Q: The target is an SCP-2 family sterol carrier protein from Oceanospirillaceae.

Target sequence: MLRGLLKLNAKRYQLKNKKEVLEMSELQSIFTQMEQRFNPSAAEGTDAIFQYEISDAGHWVVTVQDSQCTIAEGDSDEATVTLRMDSATLEDVMSGETDGMQAFMSGQIQADGDIMLATKLAVLFPIA

Starting minibinder: NDGYTEEEKAVMIAELAAEKDALYQEMFPEFDELNAELKRQGIKNKRPAAMKVIRRPFMKMLPIINRIAELKQ

This is the structural model for those sequences.
Amino acid sequence: MLRGLLKLNAKRYQLKNKKEVLEMSELQSIFTQMEQRFNPSAAEGTDAIFQYEISDAGHWVVTVQDSQCTIAEGDSDEATVTLRMDSATLEDVMSGETDGMQAFMSGQIQADGDIMLATKLAVLFPIA
Amino acid sequence: NDGYTEEEKAVMIAELAAEKDALYQEMFPEFDELNAELKRQGIKNKRPAAMKVIRRPFMKMLPIINRIAELKQ
Repeated sequence: MLRGLLKLNAKRYQLKNKKEVLEMSELQSIFTQMEQRFNPSAAEGTDAIFQYEISDAGHWVVTVQDSQCTIAEGDSDEATVTLRMDSATLEDVMSGETDGMQAFMSGQIQADGDIMLATKLAVLFPIA
Repeated sequence: NDGYTEEEKAVMIAELAAEKDALYQEMFPEFDELNAELKRQGIKNKRPAAMKVIRRPFMKMLPIINRIAELKQ
């Protein structure tokens, strides 16, 4: 009896954690795929901190330094450029459905700070 | 309908995307040179200069972007 109760409680605990991970992973998946596309050769001589503010979802930071890329949820006081968009725009640009430069020029992506660094995103993180 | 299969459209889109990327890459030496000059001058608000540099390449890319969008309809 006691052994069965411990097994049941562990199962219920694992179910709860899986649901939370799945819900948290939707934006995480998009930024993880972006990280996998990172081109270190294009990053030579470029250090940048890209702050993403996704208006209906959350904030993410993409750091490019020493030809390496890291991605974390949250904000950076040291962001060199801030990109603001909704989650639909993020999905469309990351999937290649919408051209990133056109999204910027049309106002779907708002950029503050070093906009010229933002133009390097397409070569740092190539999209089809 | 436009008379192309989905496979034909995918190939056409890939070729157009490659042409767009080539135009995009041609402008980066000019961006790097401008960025270095603005840094030497101590100019921190790069938006006016960046928009001047982006406009001409974007006008060359725009027909390609529009054609890709048409093929995806």

A: All structures and binding outcomes here are computed rather than measured.

Q: What does Ile54→Thr, in the binder's second helix, do in the first trial?

A: It is predicted to weaken binding. Isoleucine lies against target Met101 and Met105, while threonine keeps only Met101, and binder Arg47 loses its hydrogen bond to the backbone of target Ala111. A smaller, more polar side chain probably covers these greasy methionines less well.

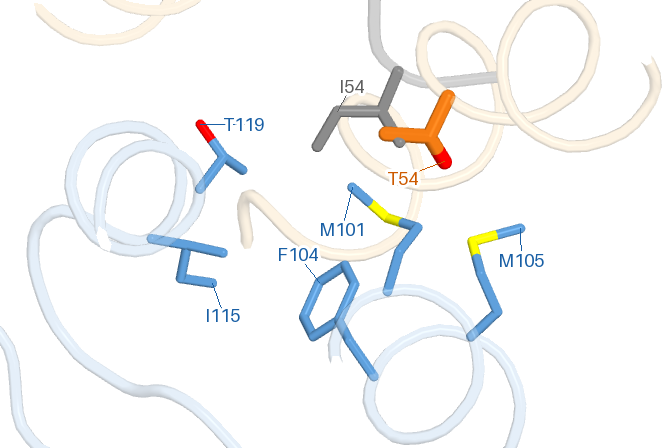
Ile54→Thr near target Met101 and Met105, with the old side chain gray, the new one orange and target residues blue. Here and below, any dashes link polar atoms that lie close in one sampled model; a bond that most other predictions lack is treated as absent in the text.

Q: What about Ala50→Trp, Met61→Trp and Leu62→Tyr together, all in that helix?

A: Predicted affinity decreases sharply. In the starting design, Ala50 sits against target Met116, Met61 meets target Met101, and Leu62 grazes target Gln102. The variant cannot be placed reliably. Three bulky rings may crowd the interface, though none can be blamed individually.

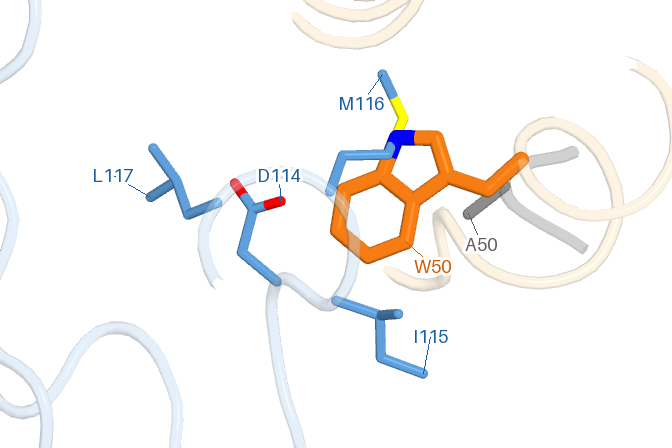
Ala50→Trp overlaid on the earlier pose, near target Ile115 and Met116.

Q: How does Phe28→Val, in the binder's first helix, fare?

A: It ranks far worse. The phenylalanine ring spans target Thr119, Lys120 and Val123, and with valine no dependable pose emerges. Valine is also hydrophobic, but probably too short to cover that stretch of target helix.

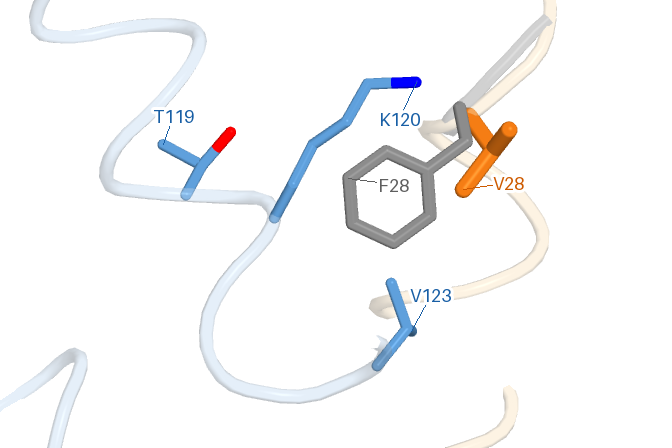
Phe28→Val overlaid on the earlier pose, beside target Thr119, Lys120 and Val123.

Q: And Phe31→His, one turn along?

A: The modelled interaction gets weaker. Both rings rest on target Met116 and Thr119, and histidine even adds a hydrogen bond to that threonine. The bond apparently does not make up for putting a smaller, more polar ring against methionine.

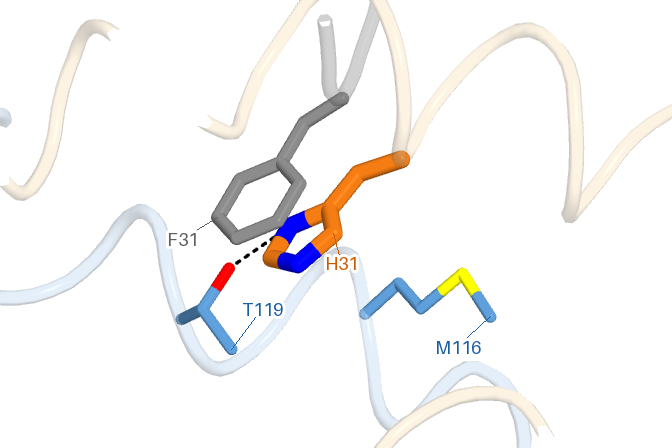
Phe31→His beside target Met116 and Thr119.

Q: What happens with Phe28→Tyr?

A: This replacement is predicted to strengthen binding. Tyrosine keeps the contacts with target Thr119, Lys120 and Val123, and its hydroxyl allows a hydrogen bond to the backbone of Thr119. Binder Tyr24 gives up its own bond to that backbone and its contact with Val123, while binder Met51 gains target Ile115. The benefit may come from adding a polar anchor without sacrificing the ring. This becomes the running best.

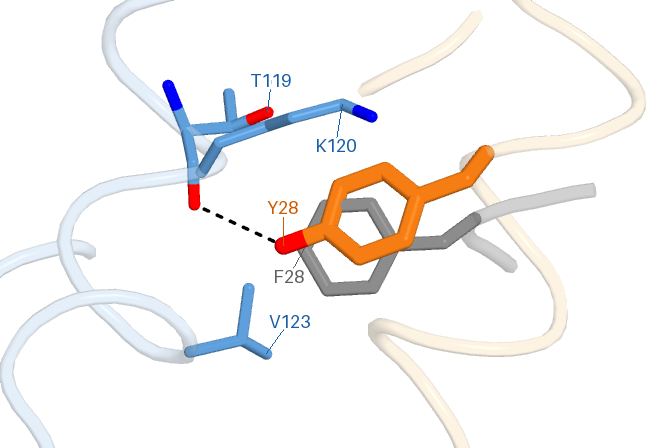
Phe28→Tyr beside target Thr119, Lys120 and Val123.

Q: With Tyr28 in place, what do Ala50→Thr and Ile54→Val do in the second helix?

A: The pair is predicted to be very harmful. In the running best, Ala50 touches target Ile115 and Met116, but threonine keeps only Ile115. Valine trades isoleucine's contacts with target Met101 and Thr119 for Met105. Binder Leu34 and Lys46 also lose target Met116, and Arg47 loses its backbone hydrogen bond, suggesting that the pair disturbs the fit more widely.

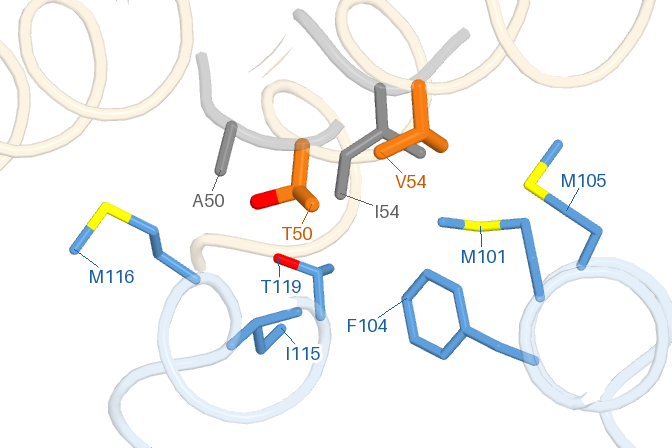
Ile54→Val and Ala50→Thr near target Met101, Met105, Ile115 and Met116.

Q: How about Asn35→Phe in the first helix with Ala50→Phe in the second?

A: The design ranks much worse. Asn35 only brushes target Met116, while Ala50 nestles against target Ile115 and Met116. With both rings added, the pose is uncertain. There may be little room at position 50, although this trial does not separate the two replacements.

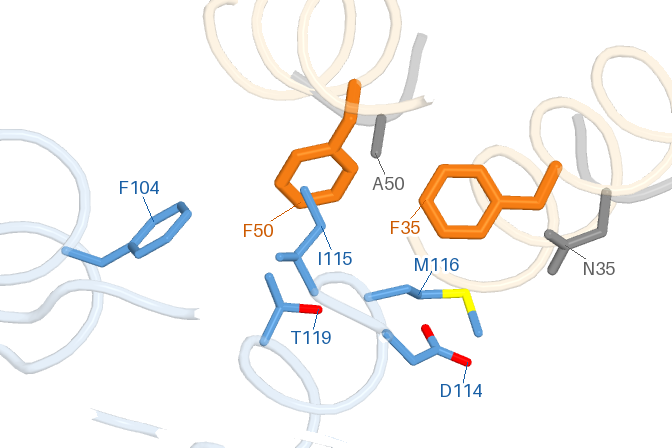
Ala50→Phe and Asn35→Phe overlaid on the earlier pose, near target Ile115 and Met116.

Q: What comes of Tyr28→Lys, Phe31→Trp and Asn35→Gly, all in the first helix?

A: Predicted affinity falls steeply. The binder adopts a different pose, in which Lys28 and Gly35 have no lasting target contact and Trp31 meets target Gln102. The original rings' hold on target Met116, Thr119, Lys120 and Val123 is gone. The new lysine might be repelled by target Lys120, and glycine can loosen a helix, but the cause is not isolated.

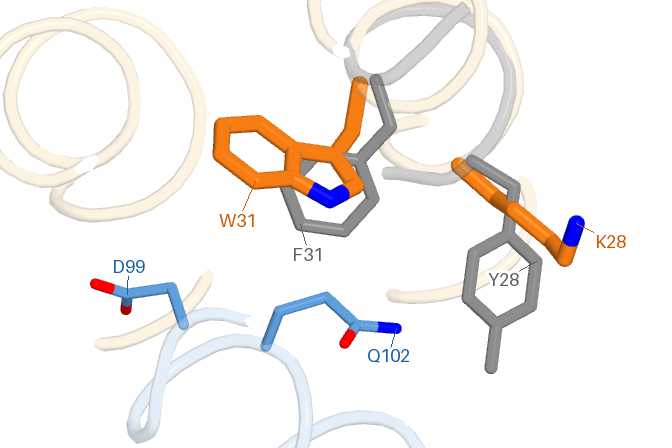
Phe31→Trp and Tyr28→Lys, with the old binder overlaid on the new pose, near target Asp99 and Gln102.

Q: And Ile65→Lys alone, further down the second helix?

A: It is predicted to weaken binding greatly. Isoleucine lies against target Asp99 and Gln102, and the lysine variant has no trustworthy pose. Lysine could in principle pair with the aspartate, but compact nonpolar packing seems to matter more here.

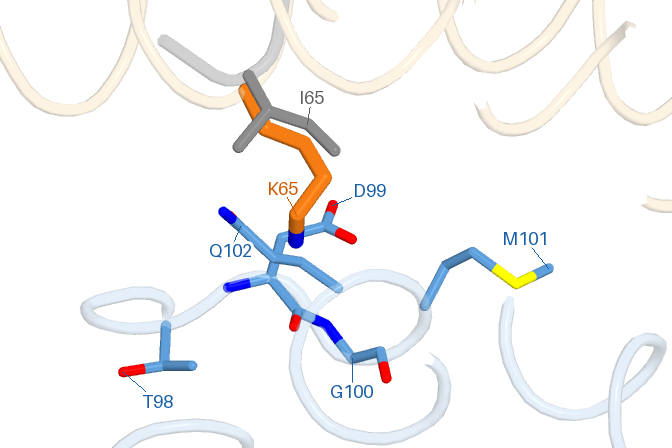
Ile65→Lys overlaid on the earlier pose, near target Asp99 and Gln102.

Q: What is the result of Asn35→Gln, Ile54→Arg and Ile65→Thr, across both helices?

A: The modelled interaction becomes much weaker. Asn35 has little contact to lose, but Ile54 covers target Met101 and Thr119, and Ile65 meets target Asp99 and Gln102. No reliable pose is found. Placing a charge in the hydrophobic centre is a plausible cause, as is losing Ile65.

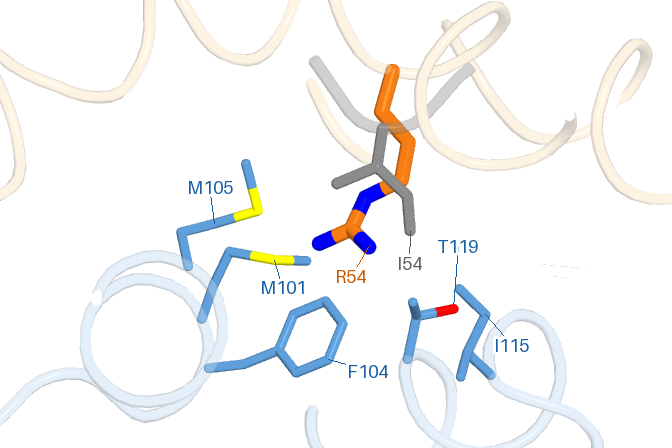
Ile54→Arg overlaid on the earlier pose, near target Met101, Phe104, Ile115 and Thr119.

Q: How do Tyr28→Glu and Pro29→Ala in the first helix fare with Lys72→Arg near the binder's end?

A: Together they rank worse. Glutamate forms a salt bridge with target Lys120 and a hydrogen bond with target Thr119, but lacks tyrosine's contact with target Val123. Position 29 stays off the interface, and arginine keeps lysine's hydrogen bond to the backbone of target Gly96. Binder Tyr24 regains its backbone bond, while Ile54 and Met61 lose some packing. The polar gains may not repay the loss of the ring.

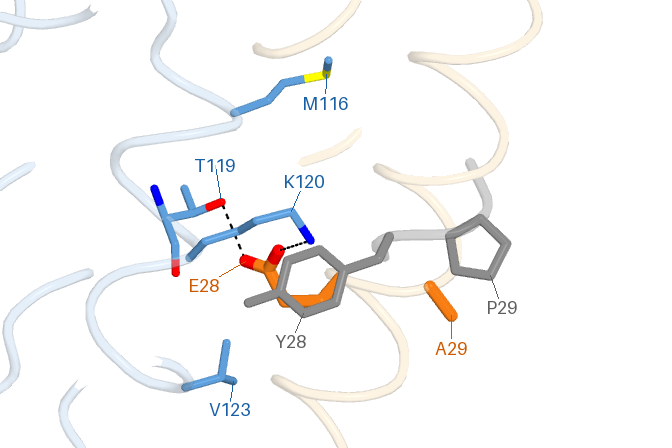
Tyr28→Glu and Pro29→Ala, with target Thr119, Lys120 and Val123.

Q: What about Glu6→Pro, early in the first helix?

A: It is predicted to be harmless, ranking about the same. Neither residue has a lasting target contact, though binder Met27 loses touch with target Thr119. Proline is often tolerated in a helix's first turn, which may apply here. The running best is unchanged.

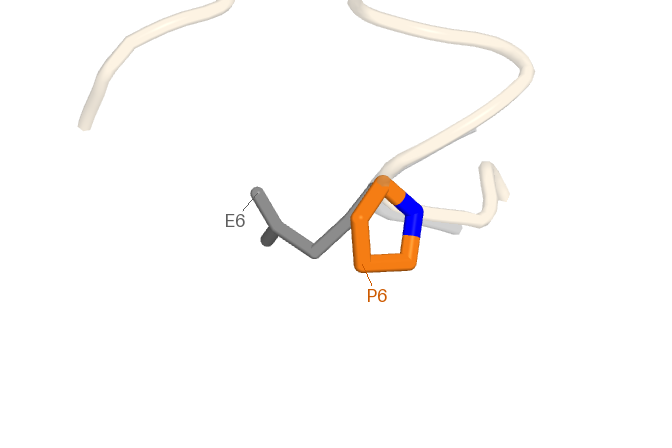
Glu6→Pro, with no target residue close enough to be drawn.

Q: What does Phe58→Leu do in the second helix?

A: Predicted affinity decreases greatly. Phenylalanine covers target Met101, Gln102 and Met105, whereas the leucine variant cannot be positioned with confidence. Methionine packs well against aromatic faces, so this site probably needs the ring's shape as well as its hydrophobicity.

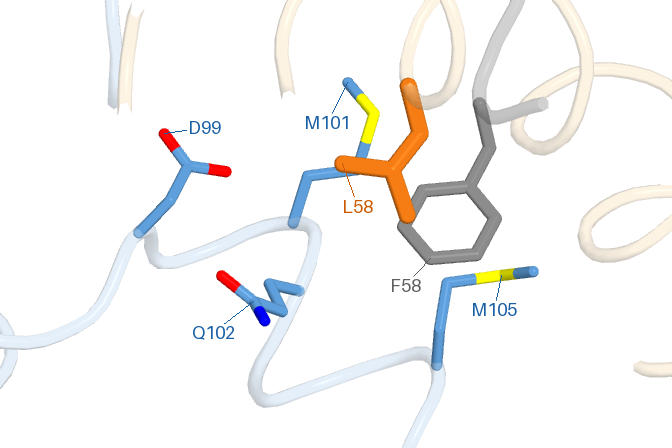
Phe58→Leu near target Met101, Gln102 and Met105.

Q: And Asp21→Ala with Phe31→Tyr, both in the first helix?

A: The pair is predicted to be helpful. Asp21 skims target Val123, and alanine makes no lasting contact. Tyr31 keeps target Met116 but loses Thr119. Binder Ala17 now reaches target Ala128, and Tyr24 gains Thr119 and Val123, while Tyr28 loses packing on those two and Leu34 leaves Met116. Alanine may steady the helix or remove an awkward charge beside valine, but neither replacement can be credited alone. Both join Tyr28 in the running best.

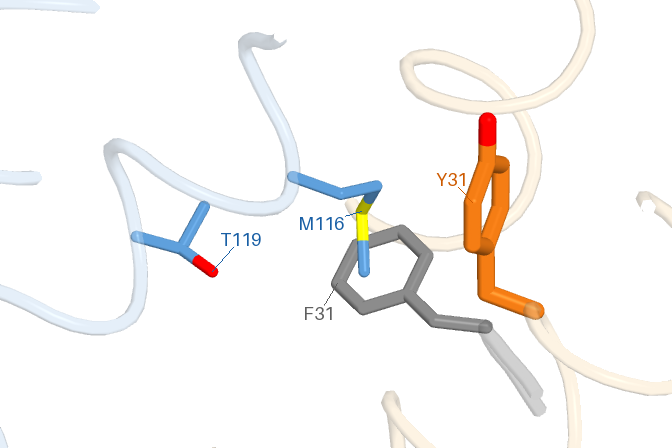
Phe31→Tyr beside target Met116 and Thr119.

Q: What follows from Tyr24→Leu and Tyr28→Gln in the first helix, plus Leu62→Ser in the second?

A: This combination ranks far worse. Tyr24 rests on target Met101, Thr119, Ala122 and Val123. Tyr28 lies against target Met116 and Lys120 and hydrogen-bonds to Thr119 and Lys120, while Leu62 hardly reaches the target. The variant has no dependable pose, plausibly because two broad anchors disappear at once.

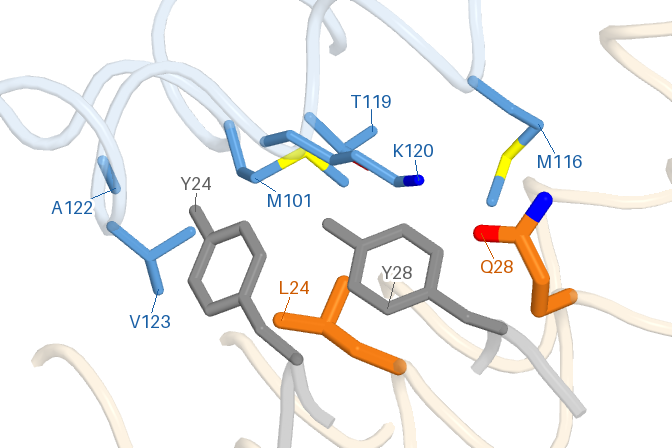
Tyr24→Leu and Tyr28→Gln near target Met101, Thr119, Lys120 and Val123.

Q: How do Arg47→Met and Phe58→Trp, in the second helix, turn out?

A: They are predicted to weaken binding substantially. Methionine keeps arginine's contact with target Ile115 but loses the hydrogen bond to the backbone of target Ala111. Tryptophan retains target Met101 and Met105 but not Gln102, and binder Met51 loses target Phe104 and Ile115. The lost bond, an oversized ring or both could be responsible.

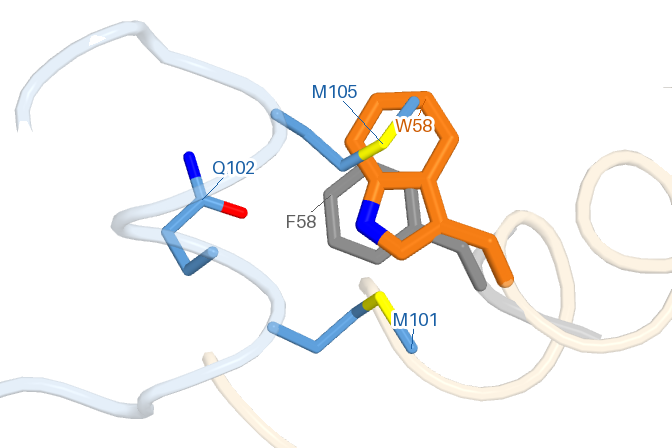
Phe58→Trp near target Met101, Gln102 and Met105.

Q: What about Tyr28→Asp in the first helix with Arg47→Met and Phe58→Ile in the second?

A: The modelled interaction gets far weaker. The replacements remove the ring beside target Thr119 and Lys120, the arginine bonded to target Ala111, and the ring over target Met101 and Met105. No reliable pose results, probably because several anchors change together.

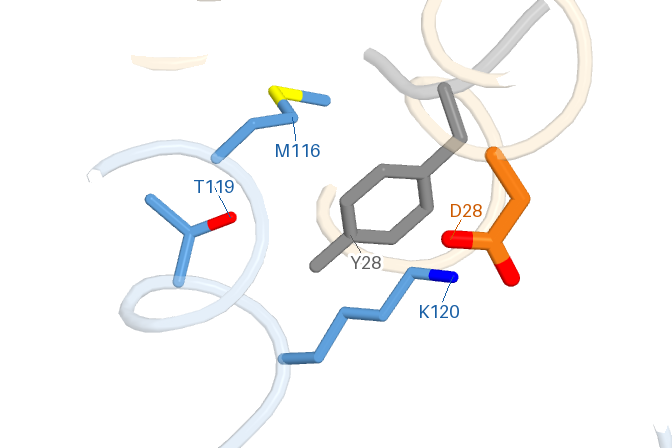
Tyr28→Asp near target Met116, Thr119 and Lys120.

Q: And Ala22→Gly and Tyr31→Phe in the first helix, with Pro57→Phe in the second?

A: Predicted affinity increases. The restored Phe31 touches target Thr119 as well as Met116. Binder Leu34 and Asn35 gain Met116, while Tyr28 regains target Val123 but gives up Met116 and one hydrogen bond to Thr119. Positions 22 and 57 have no lasting target contact before or after. Removing a proline may make the second helix more regular, but the contacts do not show which replacement matters. All three are carried forward.

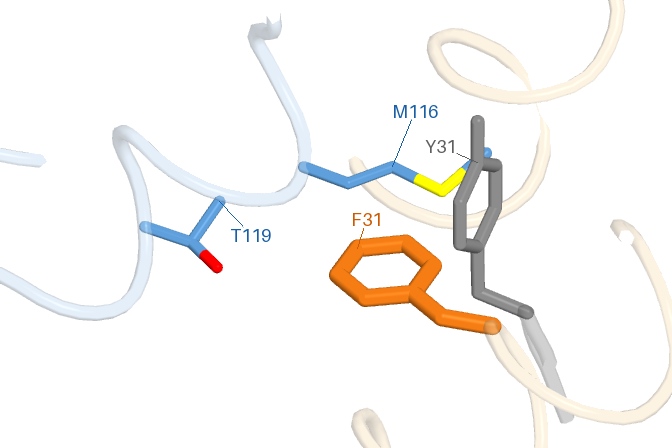
Tyr31→Phe beside target Met116 and Thr119.

Q: Which design is best overall?

A: That one, which ranks far better than the start and has a confidently predicted interface. Its net replacements are Asp21→Ala, Ala22→Gly, Phe28→Tyr and Pro57→Phe.

Final sequence: NDGYTEEEKAVMIAELAAEKAGLYQEMYPEFDELNAELKRQGIKNKRPAAMKVIRRFFMKMLPIINRIAELKQ

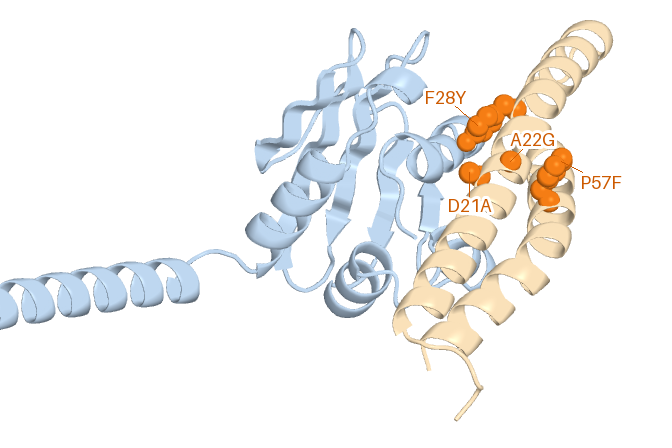
The whole final complex, with the target pale blue, the binder pale orange and side chains that differ from the start as orange spheres.

Q: What does this target want from a binder?

A: The predictions favor broad hydrophobic coverage of target Met101, Met105, Ile115, Met116, Thr119 and Val123. On the binder's first helix, aromatic rings provide it: Tyr24, Tyr28 with its backbone hydrogen bond, and Phe31, where tyrosine also appears tolerable. On the second, the predictions favor Phe58 and isoleucines at 54 and 65. Ala50 and Met51 complete the packing, though a small side chain at 50 is supported only by combined replacements.

Around this core, the best model keeps binder Lys20 paired with target Asp99, and binder Arg47 and Lys72 bonded to the backbones of target Ala111 and Gly96. The predictions argue against shrinking the anchors, adding bulk near position 50, or trading hydrophobic side chains for charged or more polar ones that cover less, even when a new hydrogen bond or salt bridge forms.